# Fitting a nanobody to a RelE/ParE family toxin

An exposed β-strand offers a binder backbone hydrogen bonds, but the side chains around it make demands of their own. Here the target, a type II toxin-antitoxin system RelE/ParE family toxin from a Verrucomicrobiota bacterium, placed aromatic rings close to acidic and basic groups. A binder had to cover the rings while accommodating the charges. All structures and binding effects below were computed, not measured.

Target sequence: MEPWKIVFDEAAFHLFTASSAFERRKLLDAFADLRTNPQRDADYEGKDAAGRILSVWAMRPFLITYWLDSFISEIRIVNIEKIKY

Starting nanobody: QVKLQESGGGLVQPGESLTLSCAVSVRISTLLSVGWYRQAPGKQREMVASIARSGSISYLDSVKGRFTVSRDNTKNTVKLQMNSLKPEDTAIYYCNAVGPEGEWSRRYWGQGTQVTVSS

The two are predicted to dock like this:
């Protein structure tokens, strides 16, 4: 059985690498929690253009959009947004 | 950076075979997985075959028994043997890799090679 892996799509990778060192550590800690419980209830649900259900986790100040590819044990991080208030 | 270069695509008739090859610019043993995706016109890119570093292999259900993925860590190549090809297999095929190991990984793509199965 393969362990769950955090795998960035391109948009998420660009936001992540553009973030400060403090922000990157905060995101990585959140991803570690997600790896231990990938089936957690999401804060919101969305759909992509093909109708795939996407999970949205509101981890202030970030919104993390992901889906689980349980076929290959990947947590696909589709997008990361920083919300300004 | 991981660079991936596909070869072996072409035009074939239904029932024929093709072998796709992918040259990988780093030692495959340092990657978490390698494999193949495909994208038909107007459709989303879909996983066709994946080999984890452990050697565990996964296939798209519609290609099981017809396609075989393999890797050669010495030659740094990934291959996809495609047998009994059908028109629905027509797509651009992309070599794919995930790595490096760590708290997070990145997915890398090749430029793609066209496979066309005439109807």
């Amino acid at each position: 059985m393969e362990p769950w892996k955090i795998v960035f799509d391109e948009a998420a990778f660009h936001l992540f690498t553009a973030s400060s060192a403090f922000e990157r550590r905060k995101l990585l800690d959140a991803f570690a929690d997600l790896r231990t419980n990938p089936q957690r209830d999401a804060d919101y649900e969305g759909k992509d253009a093909a109708g795939r259900i996407l999970s949205v986790w509101a981890m202030r100040p970030f919104l993390i959009t992901y889906w689980l590819d349980s076929f290959i044990s990947e947590i696909r991080i589709v997008n990361i947004e920083k919300i300004k208030y | 950076q991981v660079k991936l270069q596909e070869s072996g695509g072409g035009l074939v008739q239904p029932g024929e075979s093709l072998t796709l090859s992918c040259a990988v610019s780093v030692r495959i043993s340092t990657l978490l997985s390698v494999g193949w995706y495909r994208q038909a016109p107007g459709k989303q890119r879909e996983m066709v075959a994946s080999i984890a570093r452990s050697g565990s292999i996964s296939y798209l259900d519609s290609v099981k028994g017809r396609f075989t993925v393999s890797r050669d860590n010495t030659k740094n190549t990934v291959k996809l043997q495609m047998n009994s090809l059908k028109p629905e297999d027509t797509a651009i095929y992309y070599c794919n890799a995930v790595g490096p190991e760590g708290e997070w990984s990145r997915r890398y793509w090749g430029q793609g090679t066209q496979v066309t199965v005439s109807s």

Numbering runs sequentially along each chain and follows no antibody scheme. The starting nanobody served as the first lead.

## 1. V98A and S105T

Together, the CDR3 swaps V98A and S105T were flagged as a predicted affinity loss. Binder Val98 had rested against target Val7, while the backbone of Ser105 hydrogen-bonded to that of target Ile6 and Phe8. The mutant had no reliable pose, and neither swap could be singled out.

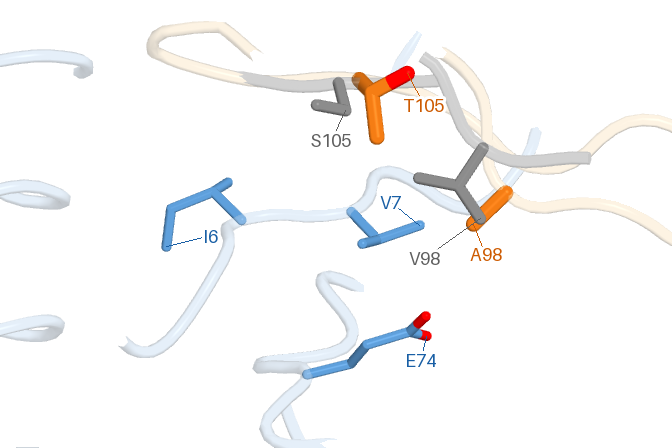
V98A and S105T near target Ile6, Val7 and Glu74, with old side chains gray, new ones orange and target residues blue. The close-ups each come from a single predicted structure, whose polar contacts are dashed; the text goes by what most predictions agree on, which may be fewer bonds.

## 2. R106M

R106M, in CDR3, was predicted to impair binding. Binder Arg106 had lain against Phe13 on a target helix. Methionine keeps a long, flexible chain without the charge, but this mutant could not be placed with confidence, so the loss went unexplained.

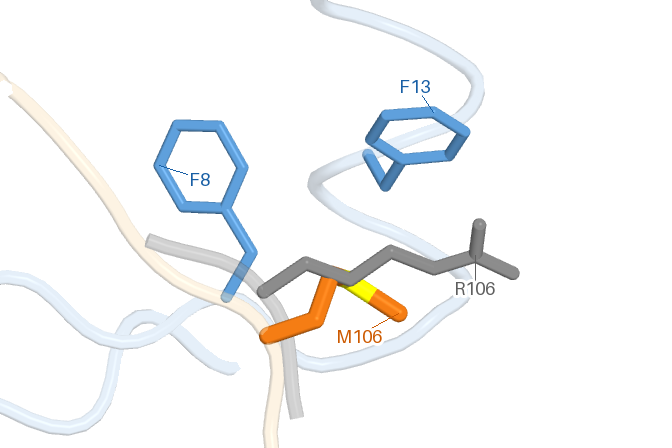
R106M beside target Phe8 and Phe13.

## 3. A52K

The computed binding outlook for A52K, in CDR2, was neutral. Binder Ala52 had touched Glu2 in a target loop. Lysine could in principle pair with that acid, but the pose was too uncertain to tell. The current lead stayed.

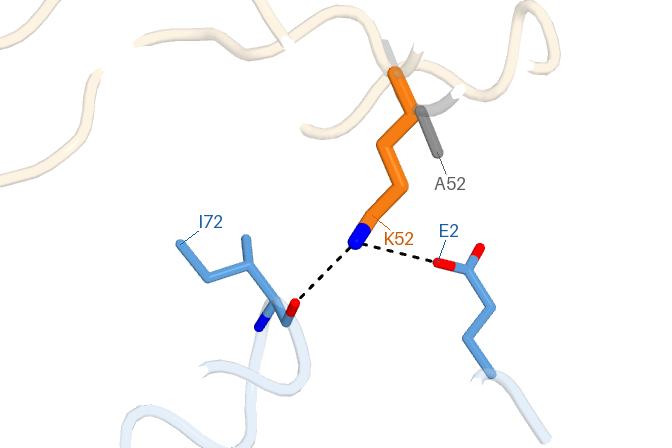
A52K beside target Glu2 and Ile72.

## 4. R106I

For R106I, the prediction was worse binding. The swap replaced the CDR3 arginine on target Phe13 with a shorter, branched hydrocarbon, and no dependable pose emerged. As with methionine, a more hydrophobic side chain was not enough in this background.

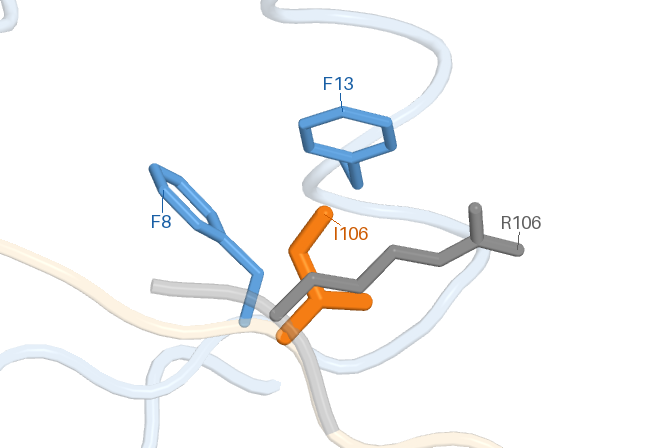
R106I beside target Phe8 and Phe13.

## 5. G102A

G102A, in CDR3, raised a flag for possible affinity loss in the model. Binder Gly102 had only grazed target Arg35, and the mutant's pose was unresolved. Glycine permits backbone angles that alanine disfavors, so the added methyl may have strained the loop.

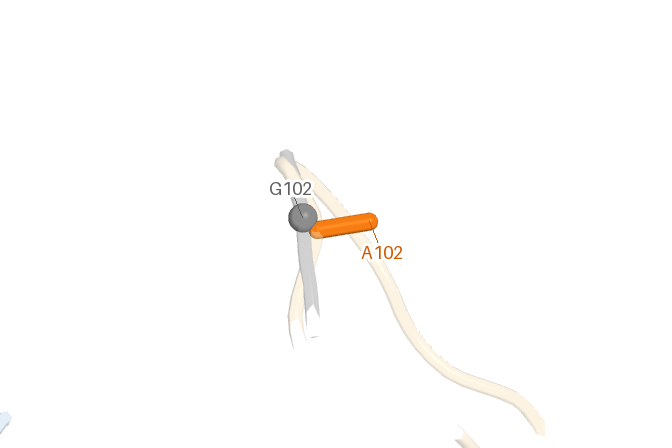
G102A, with no target residue close enough to be drawn.

## 6. E103V

E103V, also in CDR3, was a probable impairment by prediction. Binder Glu103 had formed a salt bridge with target Arg25 and leaned on Leu28. Valine cannot pair with a charge, a plausible cause, although the mutant gave no trustworthy pose to confirm it.

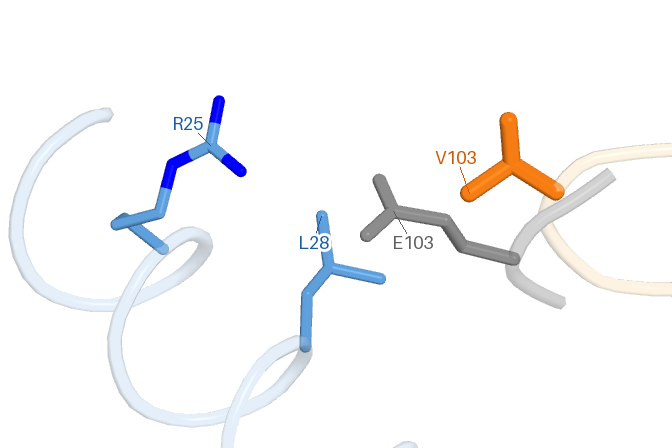
E103V beside target Arg25 and Leu28.

## 7. S105T

Alone, S105T had a negative computed outlook for binding. Binder Ser105 had paired with target Ile6 and Phe8 through its backbone, which threonine shares, yet the mutant's placement was uncertain. The extra methyl may have crowded this close approach. The swap could have accounted for the first mutant's setback, though V98A was not thereby cleared.

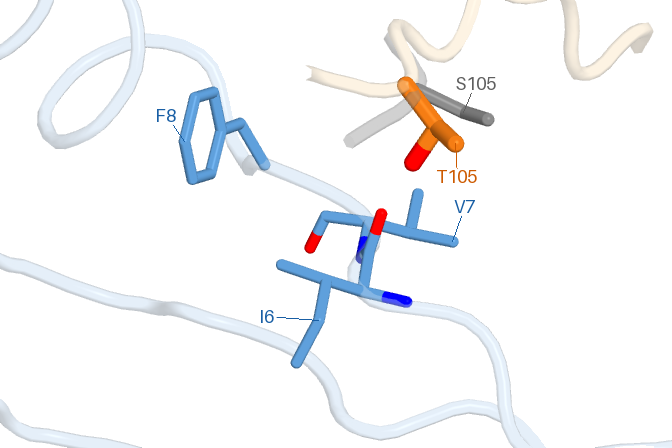
S105T laid onto the earlier design's pose, beside target Ile6, Val7 and Phe8.

## 8. S58T

In short, S58T in CDR2 was expected to leave binding about the same. Binder Ser58 had contacted target Phe71, whereas threonine met the neighboring Ile72. One small contact apparently substituted for another, and the swap was not kept.

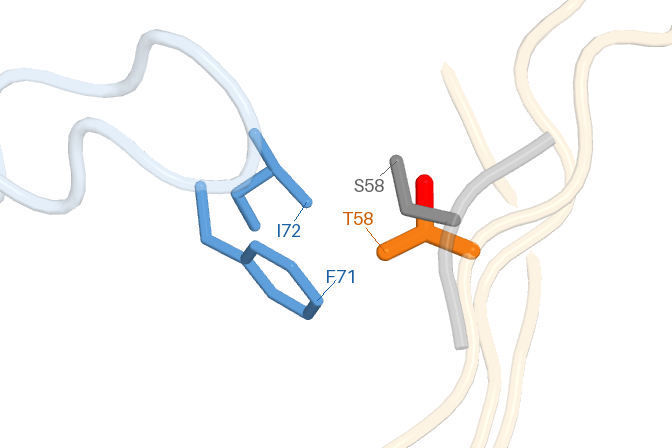
S58T beside target Phe71 and Ile72.

## 9. L32V

L32V, in CDR1, was flagged as a predicted affinity gain. Like leucine, binder Val32 sat against Lys5 on a target strand, but Glu101 of CDR3 now formed a salt bridge with that lysine. The shorter side chain may have left room for the charges to meet. This mutant became the current lead.

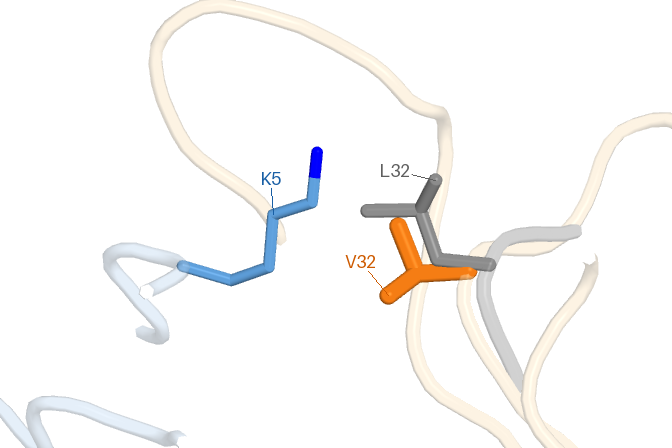
L32V beside target Lys5.

## 10. S58K

S58K was predicted to be a large improvement. Binder Lys58 retained serine's contact with target Phe71 and added a hydrogen bond to its backbone, although Val32 lost touch with target Lys5. Lysine's long chain can lie along a ring while its amine reaches a carbonyl, a reach that serine and threonine lack. The current lead now carried L32V and S58K.

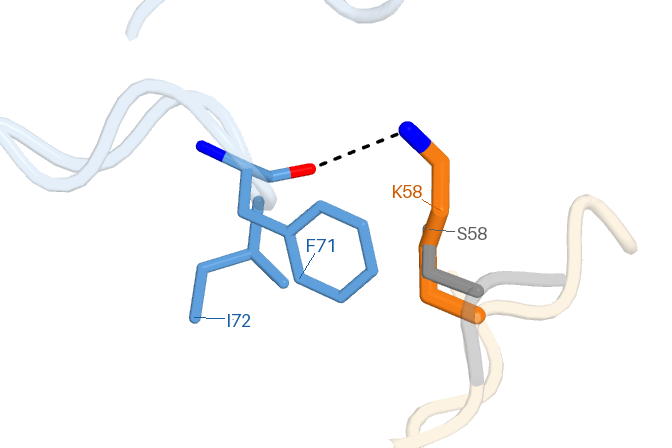
S58K beside target Phe71 and Ile72.

## 11. S33N and S56N

With S33N in CDR1 and S56N in CDR2, the computed binding outlook was strongly negative. Binder Ser33 and Ser56 had merely brushed target Glu74 and Glu2, respectively. The larger amides may have been hard to accommodate, but without a credible pose or separate mutants, the cause remained open.

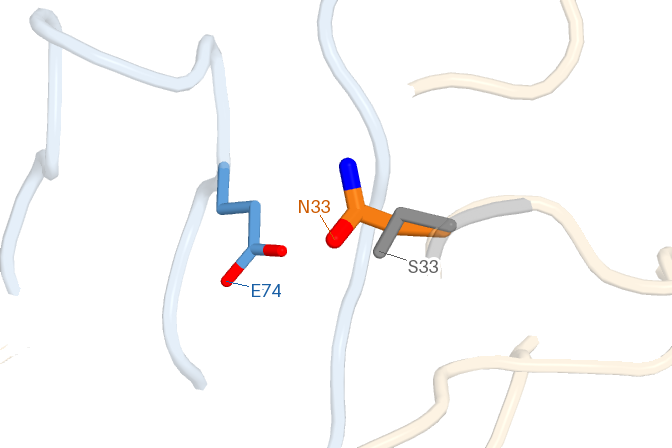
S33N laid onto the earlier design's pose, beside target Glu74.

## 12. R107N

The forecast for R107N, in CDR3, was worse binding. Binder Arg107 had packed against target Val7 and formed a salt bridge with Glu74, despite the nearby positive charge of target Arg76. Asparagine made only glancing contact with Val7, Phe8, Asp9 and Arg76. The bridge and packing apparently mattered more than relief from repulsion.

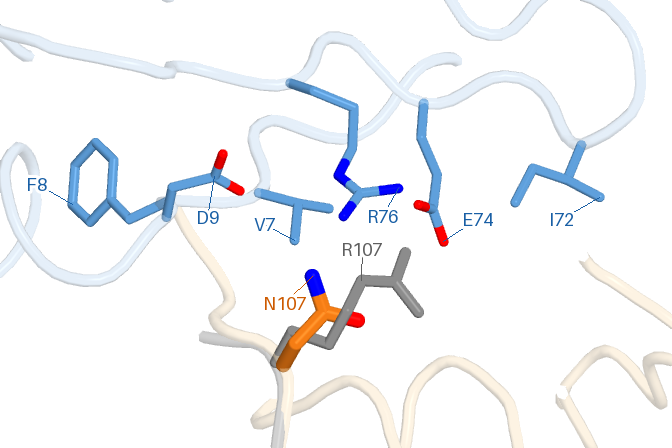
R107N among target Val7, Phe8, Asp9, Ile72, Glu74 and Arg76.

## 13. A52F and R106M

Combined, A52F and R106M were flagged as a predicted affinity gain. In CDR2, binder Phe52 kept alanine's contact with target Glu2 and also reached Ile72. In CDR3, Met106 touched target Phe8 as well as Phe13. Binder Val32 returned to target Lys5, and Ser56 hydrogen-bonded to Glu2.

Broader nonpolar packing was a plausible explanation, but neither swap could claim the credit. R106M alone had been unfavorable in the starting design, and A52F was never tried alone. Both joined the current lead.

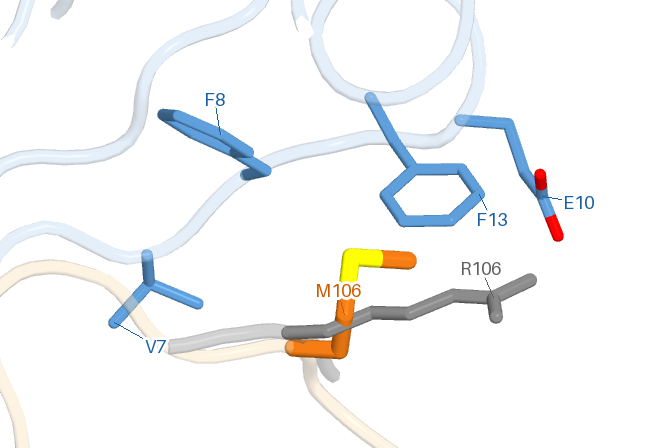
R106M beside target Val7, Phe8, Glu10 and Phe13.

## 14. S54D

S54D, in CDR2, was modelled as an impairment to binding. Binder Ser54 had hydrogen-bonded to target Glu2, whereas aspartate held no lasting contact. Binder Phe52 also lost its packing against Glu2, and Ser56 its hydrogen bond. Replacing a hydroxyl donor with a negative charge probably repelled the glutamate.

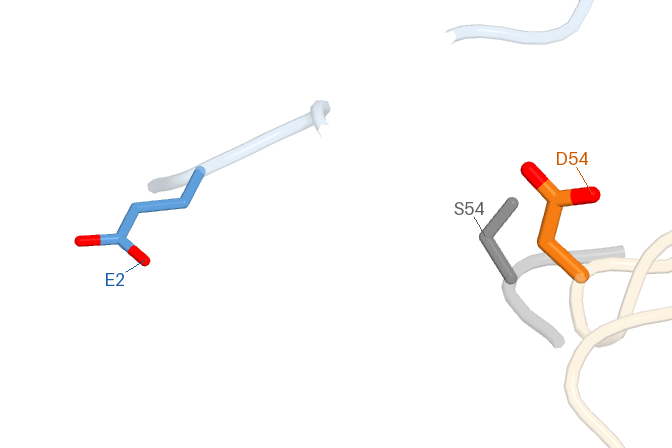
S54D beside target Glu2.

## 15. K58D

For K58D, the predicted binding outlook was sharply negative. Binder Lys58 had lain along target Phe71 and bonded to its backbone, but the mutant had no convincing pose. Aspartate is short and cannot donate a hydrogen bond to a carbonyl, so it probably served neither role.

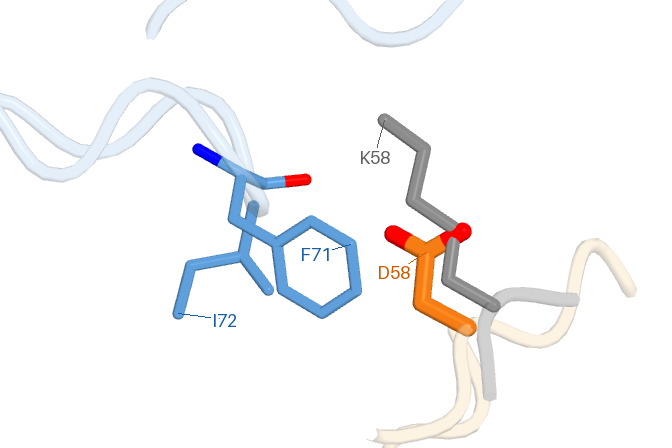
K58D beside target Phe71 and Ile72.

## 16. F52R

The expectation for F52R came down to little change in binding. Binder Arg52 still lay against target Glu2, now with a salt bridge, and replaced phenylalanine's packing on Ile72 with hydrogen bonds to the backbones of Pro3, Ile72 and Ser73. However, binder Ser56 traded its hydrogen bond to Glu2 for simple contact, and Lys58 lost its bond to target Phe71. Gains and losses seemed to cancel, and the current lead kept Phe52.

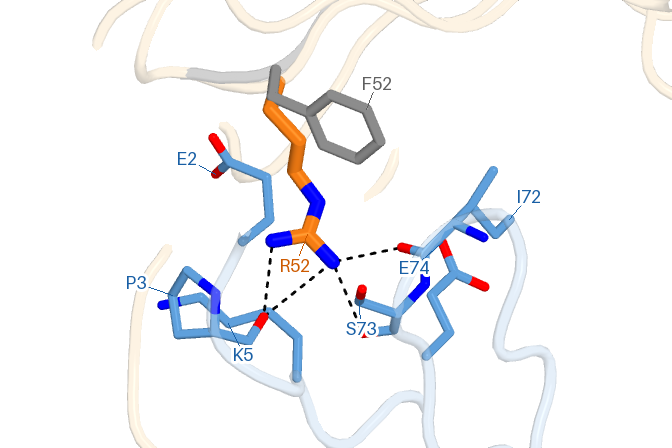
F52R among target Glu2, Pro3, Lys5, Ile72, Ser73 and Glu74.

## 17. E103M

E103M was flagged for a large predicted affinity loss. Binder Met103 preserved glutamate's contact with target Leu28 but gave up the salt bridge to Arg25. Together with E103V, this suggested that the carboxylate was the valuable feature at this position.

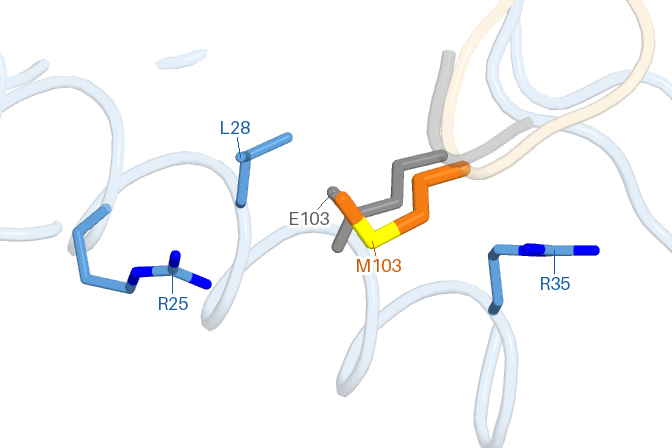
E103M beside target Arg25, Leu28 and Arg35.

## 18. V32T

V32T was predicted to impair binding severely. Binder Thr32 still touched target Lys5, but the salt bridge from Glu101 to that lysine disappeared. Binder Met106 exchanged target Phe8 for Glu10, and framework Gln44 gained a hydrogen bond to the backbone of target Ala50. Because threonine resembles valine in shape, its polarity probably unsettled the arrangement. Both leucine and threonine lacked the Glu101 bridge seen with valine.

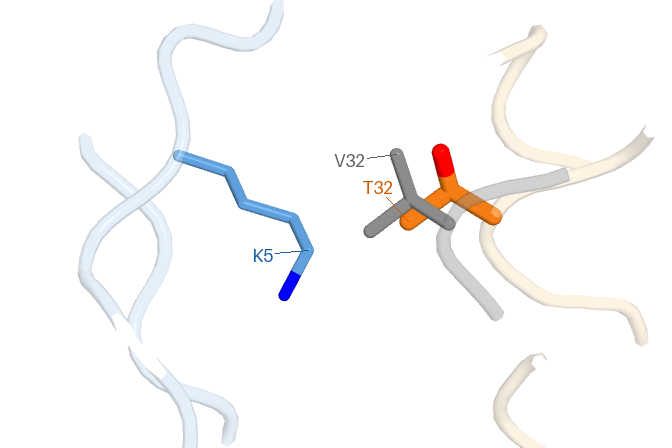
V32T beside target Lys5.

## What the predictions favor on this target

The best design carried L32V, A52F, S58K and R106M. It had a confidently modelled interface and was predicted to bind far better than the starting nanobody.

Final nanobody: QVKLQESGGGLVQPGESLTLSCAVSVRISTLVSVGWYRQAPGKQREMVASIFRSGSIKYLDSVKGRFTVSRDNTKNTVKLQMNSLKPEDTAIYYCNAVGPEGEWSMRYWGQGTQVTVSS

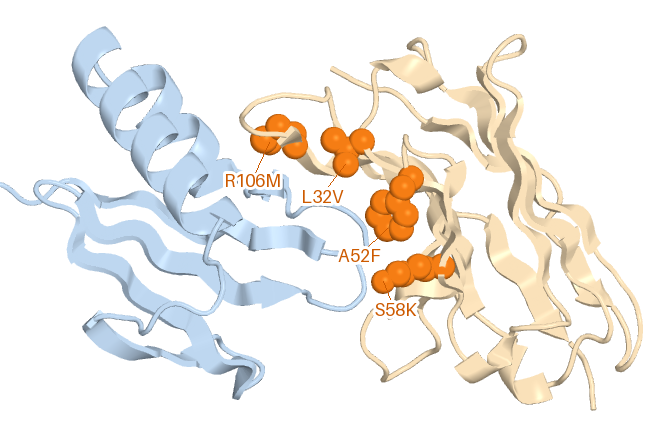
The final complex, with the target pale blue, the binder pale orange and side chains that differ from the start as orange spheres.

The predictions favored a CDR3 that paired with the target's strand through Ser105, with Val98 against target Val7 and Trp104 covering Ile6, Phe8, Phe13 and Phe16. That tryptophan was never varied. Charges flanked this core: binder Glu103 met target Arg25, Arg107 met Glu74, and Glu101 met Lys5, apparently helped by a compact, nonpolar Val32.

In CDR2, the models favored a long hydrogen-bond donor, lysine, at position 58 against target Phe71, and serines at 54 and 56 facing Glu2. Position 52 accepted phenylalanine or arginine, while methionine at 106 was favorable only in a later background that included Phe52.

The predictions argued against aspartate at binder positions 54 or 58, removal of the charge at 103 or 107, threonine at 32, added bulk at 102 or 105, and paired asparagines at 33 and 56.